The starting design was a 117-residue nanobody (VHH), modelled against a DUF6894 domain-containing protein from Devosia, where it lay along a loop and reached onto the adjoining strands and helix. All structures and binding outcomes described here were computed, and none was tested by experiment.

Target sequence: MPRYFFHVVNGEFLPDAEGMEIDALDRVKAEAIRVAGEMIRDQGFKLWQTGRYDMYVVDEQNRTQLKLSFEAEDLTGELSGEPDTAMKGTG

Starting design: QLQLVESGGGLVQAGGSLRLSCTASGSIKNAGWFRQGPGKEREFVASIGWYDGRIYYVDSVKGRFTISRDNAKNTLYLQMNSLKSEDTAVYYCAAAAENPAPYPSHWGKGTRVTVSS

Here is the predicted structure of the unmutated complex.
Amino acid sequence: MPRYFFHVVNGEFLPDAEGMEIDALDRVKAEAIRVAGEMIRDQGFKLWQTGRYDMYVVDEQNRTQLKLSFEAEDLTGELSGEPDTAMKGTG
Amino acid sequence: QLQLVESGGGLVQAGGSLRLSCTASGSIKNAGWFRQGPGKEREFVASIGWYDGRIYYVDSVKGRFTISRDNAKNTLYLQMNSLKSEDTAVYYCAAAAENPAPYPSHWGKGTRVTVSS
């Protein structure tokens, strides 16, 4: 049964030394979302300090299969605070 | 109700060694050590997996610290050699709950390590 490791970088490297056996890609994606959401919630304001949370889901050969990323940007010091409604196409 | 109890901290001269222990009240998985130095955020130090014994270290301790475990005693160890003043911190034993793989959900109360010049 495939084993996946959910490594995190959020200002520091937080490795997953145990991994989890998961035999369906949809379940791997669901687990990644669940763990990342719980970590971000539980780590309080850390994402505001680091600006970026990356999770790398790797296989037993240490090959990255999925990446899940969250960004936070504090714009309170900037005068142009309107969201860019057209930014979806600019890459 | 997993409980984690650290021991082995103390005052040591730079270049010296200490061995930390963490005894768990039950089976521990994805177990590791974190530390919090004066005025700093808590940071990852080392972890060891139960399944295949994978070991990870933060770069600043590689070659100086060794994590190990004794499954029969539900005990996690951190052998700290060549200690530096920068290693001064409260060291926490931590383990993930069965579901959240990389993020600890259970923490010990910590053991203080002070490294003097």
């Amino acid at each position: 049964m495939p084993r996946y490791f959910f490594h995190v970088v959020n200002g520091e490297f937080l490795p997953d030394a145990e991994g989890m056996e998961i035999d369906a890609l949809d379940r791997v994606k669901a687990e990644a979302i669940r763990v990342a959401g719980e970590m971000i919630r539980d780590q309080g304001f850390k994402l505001w300090q680091t600006g970026r949370y990356d999770m790398y889901v790797v296989d037993e050969q240490n090959r990255t299969q999925l990446k899940l990323s969250f960004e936070a940007e504090d714009l309170t010091g900037e005068l142009s605070g309107e969201p860019d409604t057209a930014m979806k196409g600019t890459g | 109700q997993l409980q984690l109890v650290e021991s082995g901290g103390g005052l040591v001269q730079a270049g010296g060694s200490l061995r930390l222990s963490c005894t768990a009240s039950g089976s521990i998985k994805n177990a590791g050590w974190f530390r919090q130095g004066p005025g700093k955020e808590r940071e990852f130090v080392a972890s060891i997996g139960w399944y295949d014994g994978r070991i990870y270290y933060v770069d600043s301790v590689k070659g100086r610290f060794t994590i190990s475990r004794d499954n029969a005693k539900n005990t996690l160890y951190l052998q700290m050699n060549s200690l530096k003043s920068e290693d001064t911190a409260v060291y926490y034993c931590a383990a993930a709950a069965e579901n959240p793989a990389p993020y600890p959900s259970h923490w010990g109360k910590g053991t203080r390590v002070t490294v003097s010049s």

Residues were numbered sequentially along each chain, not by an antibody scheme. Binder Asn30 hydrogen-bonded to target Asp16, Ala17 and Glu18, and the binder backbone bonded to target Glu18 at Trp50 and Tyr51 and to target Glu12 at Phe44. Binder Phe34, Phe44 and Tyr56 together covered target His7, Leu14, Pro15 and Ala17. In the binder's CDR3 loop, Pro102 sat among mostly hydrophobic target side chains, with Tyr103 resting on target Met39. Each trial applied swaps to the best binder so far, the incumbent, and was judged against it.

## Trial 1

In p.Ser47Tyr + p.Tyr51Gly, the outgoing serine had grazed target Pro15 and Ala17, while the tyrosine had leaned on target Arg3 and bonded to Glu18 through its backbone. The predicted interaction with the target suffered greatly, and the starting design stayed. No reliable pose emerged, so crowding at position 47 and a loosened backbone at 51 remained only possibilities.

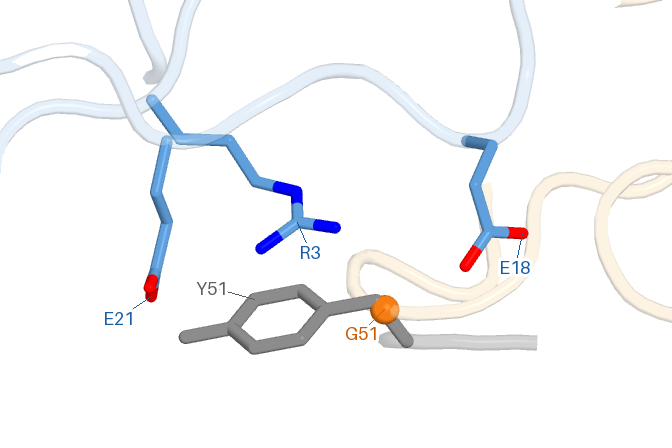
The p.Tyr51Gly swap, overlaid on the earlier pose near target Arg3, Glu18 and Glu21, with the old side chain gray, the new residue orange and the target's residues blue. The close-ups each come from a single predicted structure, whose polar contacts are dashed; the discussion ignores those that don't recur across predictions.

## Trial 2

Before p.Arg54Ser + p.Pro102Gly, the arginine had touched target Phe5 and bonded to the Glu60 backbone, and the proline had nestled among target Phe6, Val8, Asp16, Val35 and Met39. Afterwards, the binder was predicted to hold the target far more loosely than the incumbent did. It could not be placed with confidence, plausibly because both swaps removed packing surface.

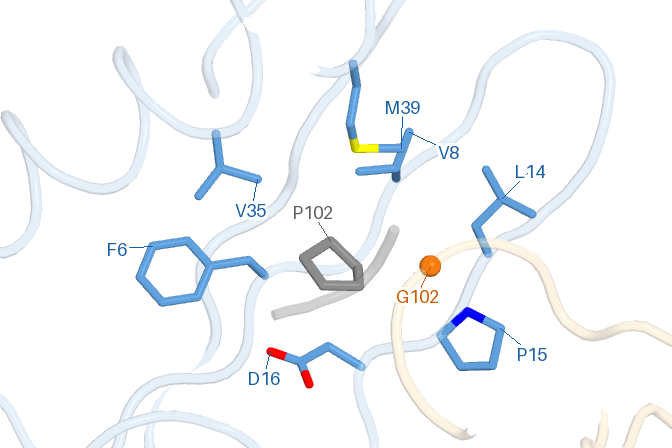
The p.Pro102Gly swap among target Phe6, Val8, Val35 and Met39.

## Trial 3

The pair p.Lys29Ala + p.Gly49Ser replaced residues that had only brushed target Glu18 and, for the glycine, Ala17. The call was that predicted binding went down, and neither swap was kept. Both new residues pressed against target Glu18, and Ser49 hydrogen-bonded to it and to the Ala17 backbone. Binder Arg54, however, lost its bond to target Glu60, which may have outweighed these gains.

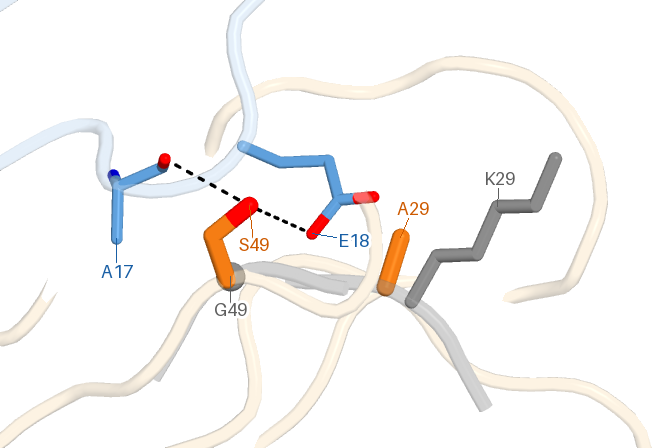
The p.Lys29Ala + p.Gly49Ser swaps beside target Ala17 and Glu18.

## Trial 4

With p.Tyr51Phe + p.Tyr103Asp, one tyrosine was exchanged beside target Arg3 and Glu18, and another on target Met39. The pair was a heavy loser for predicted binding and gave no dependable pose. Placing a carboxylate against methionine seemed the harsher change, although the swaps were not tested separately.

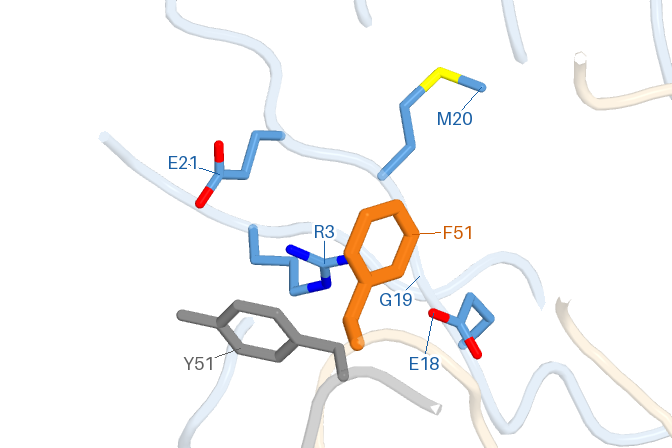
The p.Tyr51Phe swap, overlaid on the earlier pose near target Arg3 and Glu18.

## Trial 5

The swaps p.Asn30Leu + p.Tyr103Pro removed the asparagine bonded along target Asp16 to Glu18 and the ring on target Met39. Applied to this binder, they were predicted to be highly detrimental to binding. The pose was unresolved. Leucine's lack of side-chain hydrogen bonds or proline's constraint on CDR3 could have been responsible.

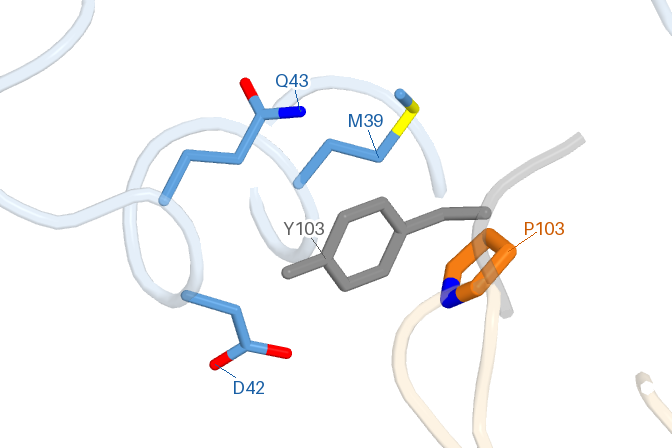
The p.Tyr103Pro swap, overlaid on the earlier pose near target Met39, Asp42 and Gln43.

## Trial 6

In p.Tyr51Ser + p.Tyr103Ile, the rings lying on target Arg3 and Met39, respectively, gave way to smaller side chains. The predicted interaction benefited, and the variant became the incumbent. Binder Ser51 kept the backbone bond to target Glu18 and added a side-chain bond, while Ile103 spanned target Leu14, Met39 and Gln43. Either change may have helped. Binder Asn30 also traded its bond to target Asp16 for one to the Pro15 backbone.

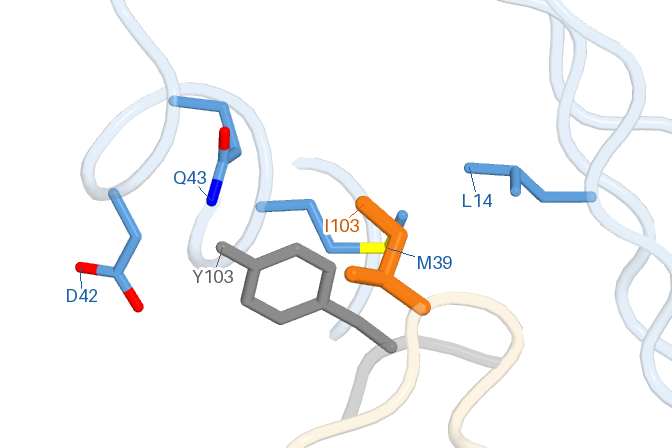
The p.Tyr103Ile swap among target Leu14, Met39, Asp42 and Gln43.

## Trial 7

The single swap p.Pro102Ala replaced the ring seated against target Phe6, Val8, Val35 and Met39. The modelled binder then held on far more loosely than the incumbent. Ala102 reached only target Val8 and Leu14, the pose shifted, and binder Asn30 and Asn99 lost bonds to the target backbone. The proline thus appeared both to fill a hydrophobic hollow and to keep other contacts aligned.

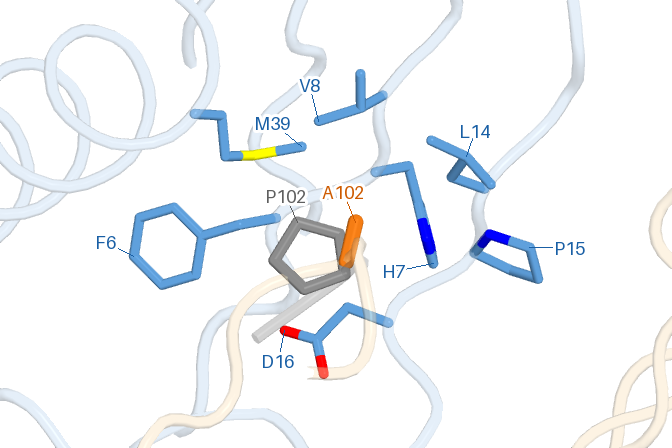
The p.Pro102Ala swap among target Phe6, Val8, Leu14 and Met39.

## Trial 8

The pair p.Pro102Ala + p.Ile103Leu changed that same proline and the isoleucine on target Leu14, Met39 and Gln43. The computed call was that binding went down, leaving the incumbent in place. Ala102 merely skimmed the target, and Leu103 retained target Met39 and Gln43. The loss was milder than with alanine alone, suggesting partial compensation by leucine that its contacts did not explain.

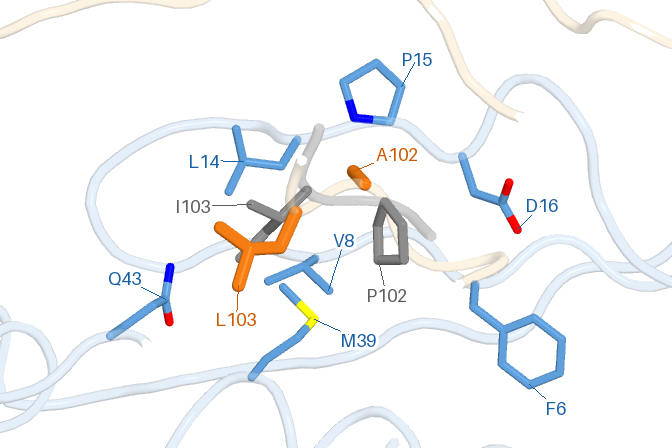
The p.Pro102Ala + p.Ile103Leu swaps near target Phe6, Leu14, Met39 and Gln43.

## Trial 9

Before p.Asn30Met + p.Pro102Phe, the asparagine had bonded to the backbone of target Pro15 and Ala17, and the proline had occupied the hollow. This variant lost by a wide margin in predicted binding. Both new side chains made only glancing contact, and binder Asn99 lost its bond to target Gly19. Larger hydrophobic groups apparently could not reproduce the original fit.

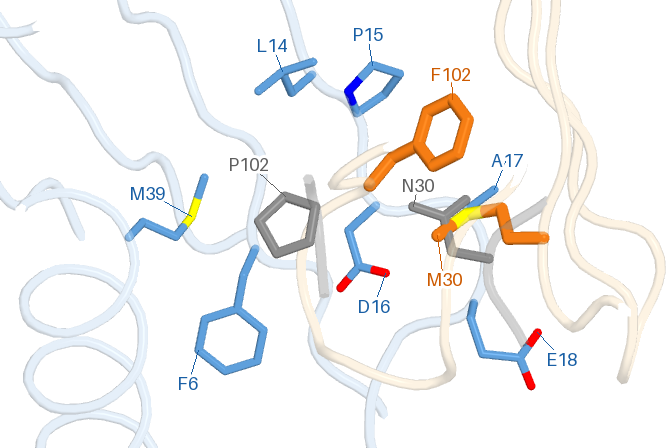
The p.Asn30Met + p.Pro102Phe swaps near target Leu14, Pro15, Asp16, Ala17 and Glu18.

## Trial 10

The swaps p.Tyr56Lys + p.Pro102Val replaced a tyrosine that had bonded to target His7 and covered Pro15 and Ala17, along with the proline in the hollow. They were predicted to be severely detrimental to binding, and no trustworthy pose resulted. Lysine presumably mimicked the flat ring poorly, while valine lacked proline's backbone constraint.

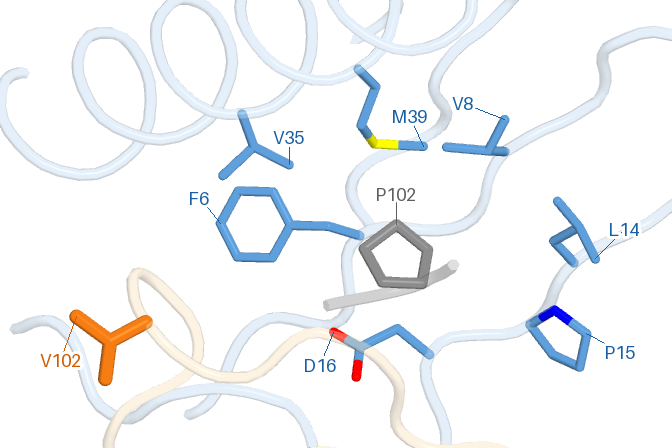
The p.Pro102Val swap, overlaid on the earlier pose near target Phe6, Val8, Val35 and Met39.

## Trial 11

In p.Gly49Ala + p.Tyr56Arg, the glycine had lightly touched target Ala17 and Glu18, and the tyrosine had lain across target His7, Pro15 and Ala17. The modelled interaction suffered badly, with no convincing placement. This second setback involving a cation at position 56 suggested a preference for the aromatic ring, though neither trial isolated it.

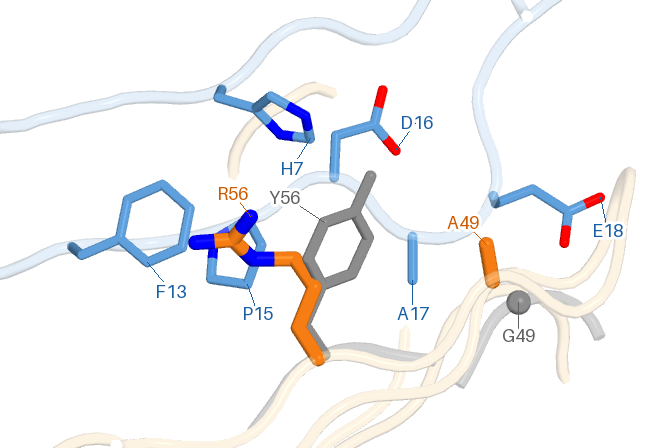
The p.Gly49Ala + p.Tyr56Arg swaps, overlaid on the earlier pose near target His7, Pro15, Ala17 and Glu18.

## Trial 12

The pair p.Pro100Leu + p.Pro102Met exchanged the proline against target Phe6, Met20, Glu31 and Val35 and the one in the hollow. The binder's predicted hold was much looser than the incumbent's. Leu100 retained only target Phe6, and Met102 lay on target Leu14 and Asp16 instead of filling the hollow. Ring shape and rigidity probably mattered more than hydrophobicity alone.

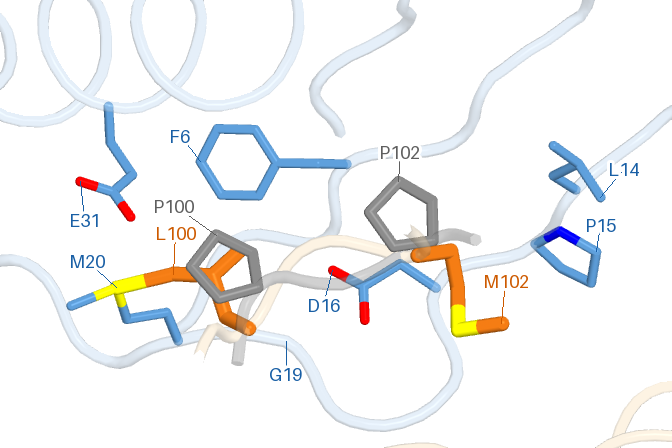
The p.Pro100Leu + p.Pro102Met swaps near target Phe6, Leu14, Asp16 and Met20.

## Trial 13

The swap p.Lys29Tyr replaced a lysine that rested on target Glu18 in the incumbent. The call was that predicted binding fell sharply. Tyr29 still met target Glu18, but binder Asn30 lost its bond to target Pro15, and binder Pro100 left target Phe6 and Val35. The bulky ring may therefore have acted indirectly, by unsettling nearby loops.

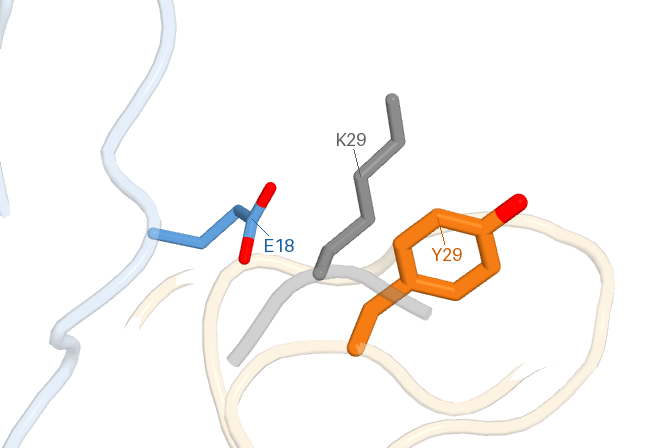
The p.Lys29Tyr swap beside target Glu18.

## Trial 14

Before p.Asn99Lys + p.Pro100Glu, the asparagine had touched target Glu18 and bonded to the Gly19 backbone, and the proline had met target Phe6, Met20, Glu31 and Val35. The pair was a loser for predicted binding. Neither new residue engaged the target consistently, the pose moved, and binder Pro102 lost target Val8 and Met39. A new salt bridge from binder Arg42 to target Glu12 apparently could not offset the lost packing.

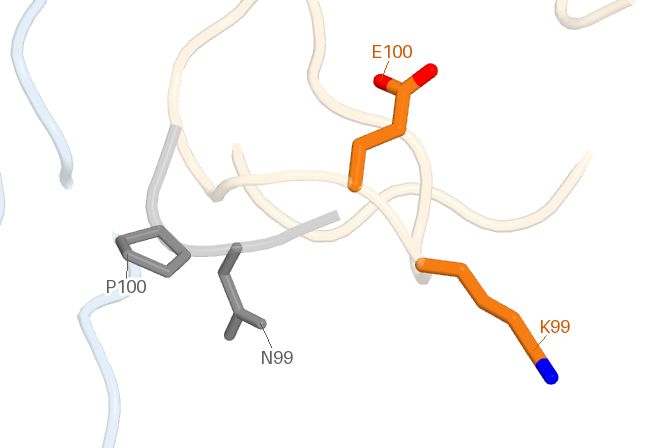
The p.Asn99Lys + p.Pro100Glu swaps, with the old binder overlaid on the new pose and no target residue near enough to draw.

## Trial 15

On its own, p.Pro102Gly removed the side chain lodged among target Phe6, Val8, Val35 and Met39. It was predicted to be strongly detrimental to binding. Gly102 scarcely reached the target, binder Asn99 lost its bond to target Gly19, and binder Pro100 left target Phe6. As with alanine, the likely cost was an emptied hollow and a more flexible loop.

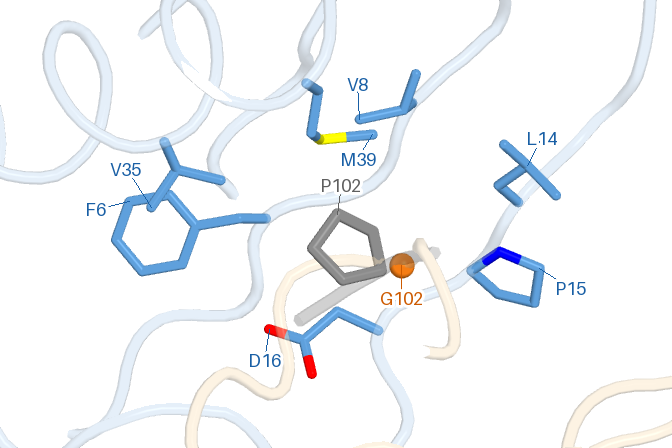
The p.Pro102Gly swap among target Phe6, Val8, Leu14 and Met39.

## Trial 16

The swap p.Glu98Arg reversed the charge of a residue with no persistent target contact. The predicted interaction benefited, and the swap was carried forward. Arg98 made no lasting contact either, and binder Pro102 lost target Met39, so the contacts did not explain the gain. A better electrostatic match to nearby target Glu38 was one plausible cause.

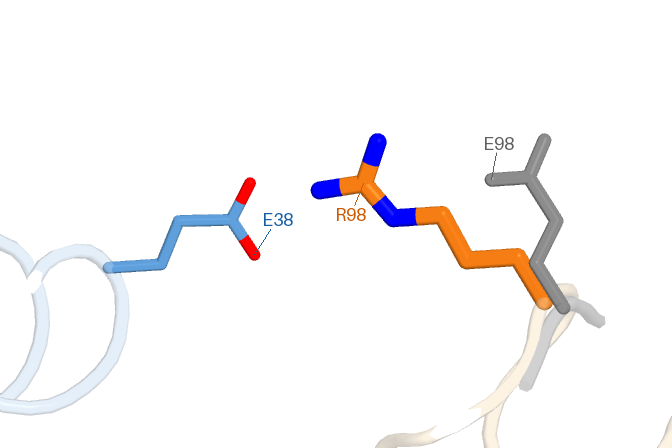
The p.Glu98Arg swap near target Glu38.

## Trial 17

In p.Asn99His + p.Ile103Asn, the outgoing asparagine had engaged target Glu18 and Gly19, and the isoleucine target Leu14, Met39 and Gln43. The resulting binder was expected to hold on far more loosely than the incumbent. His99 kept the bond to target Gly19 and reached Phe6 and Met20, whereas Asn103 retained only target Met39. Reduced packing at 103 seemed the likelier cause, though histidine could not be cleared.

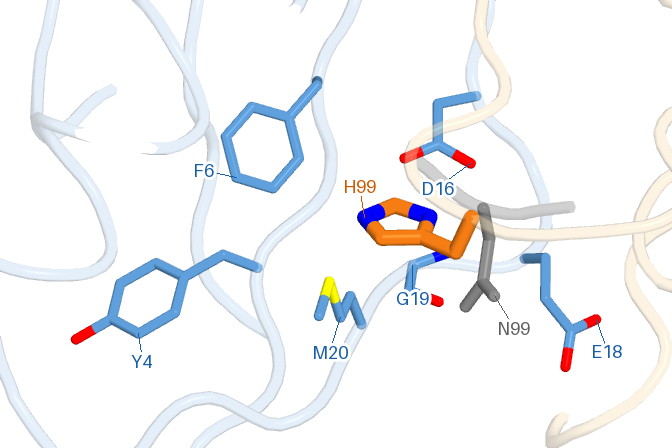
The p.Asn99His swap near target Phe6, Glu18, Gly19 and Met20.

## Trial 18

The pair p.Ile103Tyr + p.Pro104Tyr replaced the isoleucine on target Leu14, Met39 and Gln43 and a proline without stable target contact. The call was that predicted binding went up, and both swaps were kept. Tyr103 lay on target Met39 and hydrogen-bonded to Asp42, while Tyr104 covered target Leu14 and Pro15 and bonded to the latter's backbone. Binder Arg42 also gained a salt bridge to target Glu12. Together, these additions probably outweighed losses that included the bond from binder Asn30 to target Ala17.

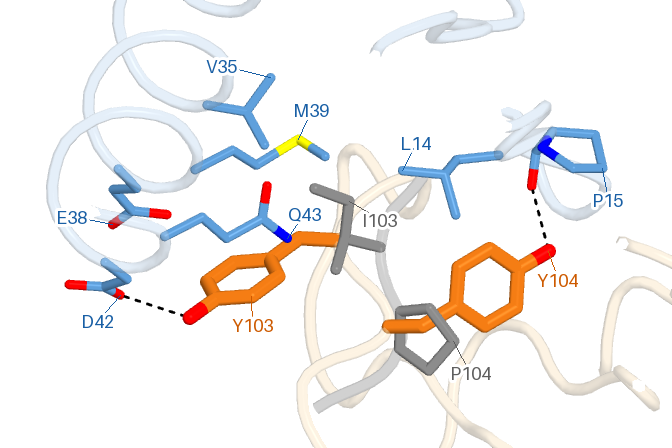
The p.Ile103Tyr + p.Pro104Tyr swaps among target Leu14, Pro15, Met39 and Asp42.

## The best design and the target's preferences

The trial 18 variant was the best overall, with a confidently modelled interface and predicted binding far better than the start's. It carried p.Tyr51Ser + p.Glu98Arg + p.Pro104Tyr, position 103 having returned to tyrosine.

Final design: QLQLVESGGGLVQAGGSLRLSCTASGSIKNAGWFRQGPGKEREFVASIGWSDGRIYYVDSVKGRFTISRDNAKNTLYLQMNSLKSEDTAVYYCAAAARNPAPYYSHWGKGTRVTVSS

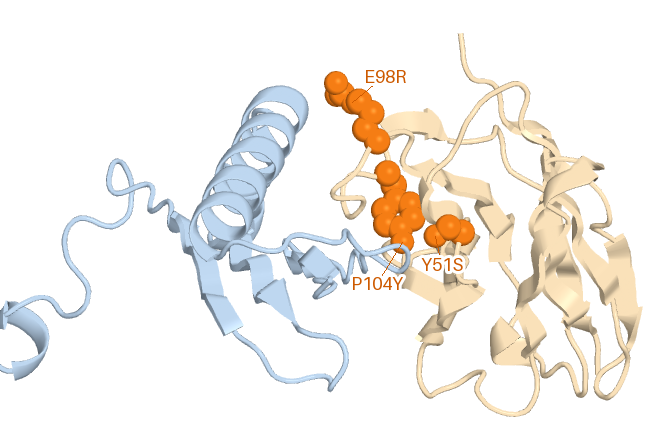
The whole final complex, with the target pale blue, the binder pale orange and the side chains that differ from the start as orange spheres.

The predictions most clearly favored proline at binder position 102, against target Phe6, Val8, Val35 and Met39. Paired swaps also pointed to keeping binder Pro100 on the adjoining hydrophobic surface, Asn30 as a hydrogen-bonding partner for the target loop's backbone, and aromatic Tyr56 over target His7 and Pro15.

Around this core, they favored a large side chain, isoleucine or tyrosine, at binder position 103 over target Met39, and arginine over glutamate at 98, which formed a salt bridge with target Glu38 in the final model. Binder Ser51, offering a hydroxyl to target Glu18, and Tyr104, covering target Leu14 and Pro15, each belonged to a favored pair.

The predictions disfavored every replacement tried for binder Pro102, smaller or larger, and a bulky tyrosine at 29. On the weaker evidence of paired swaps, they also argued against hydrophobic residues at 30, any enlargement of Gly49, cations at 56, and aspartate, asparagine or proline at 103.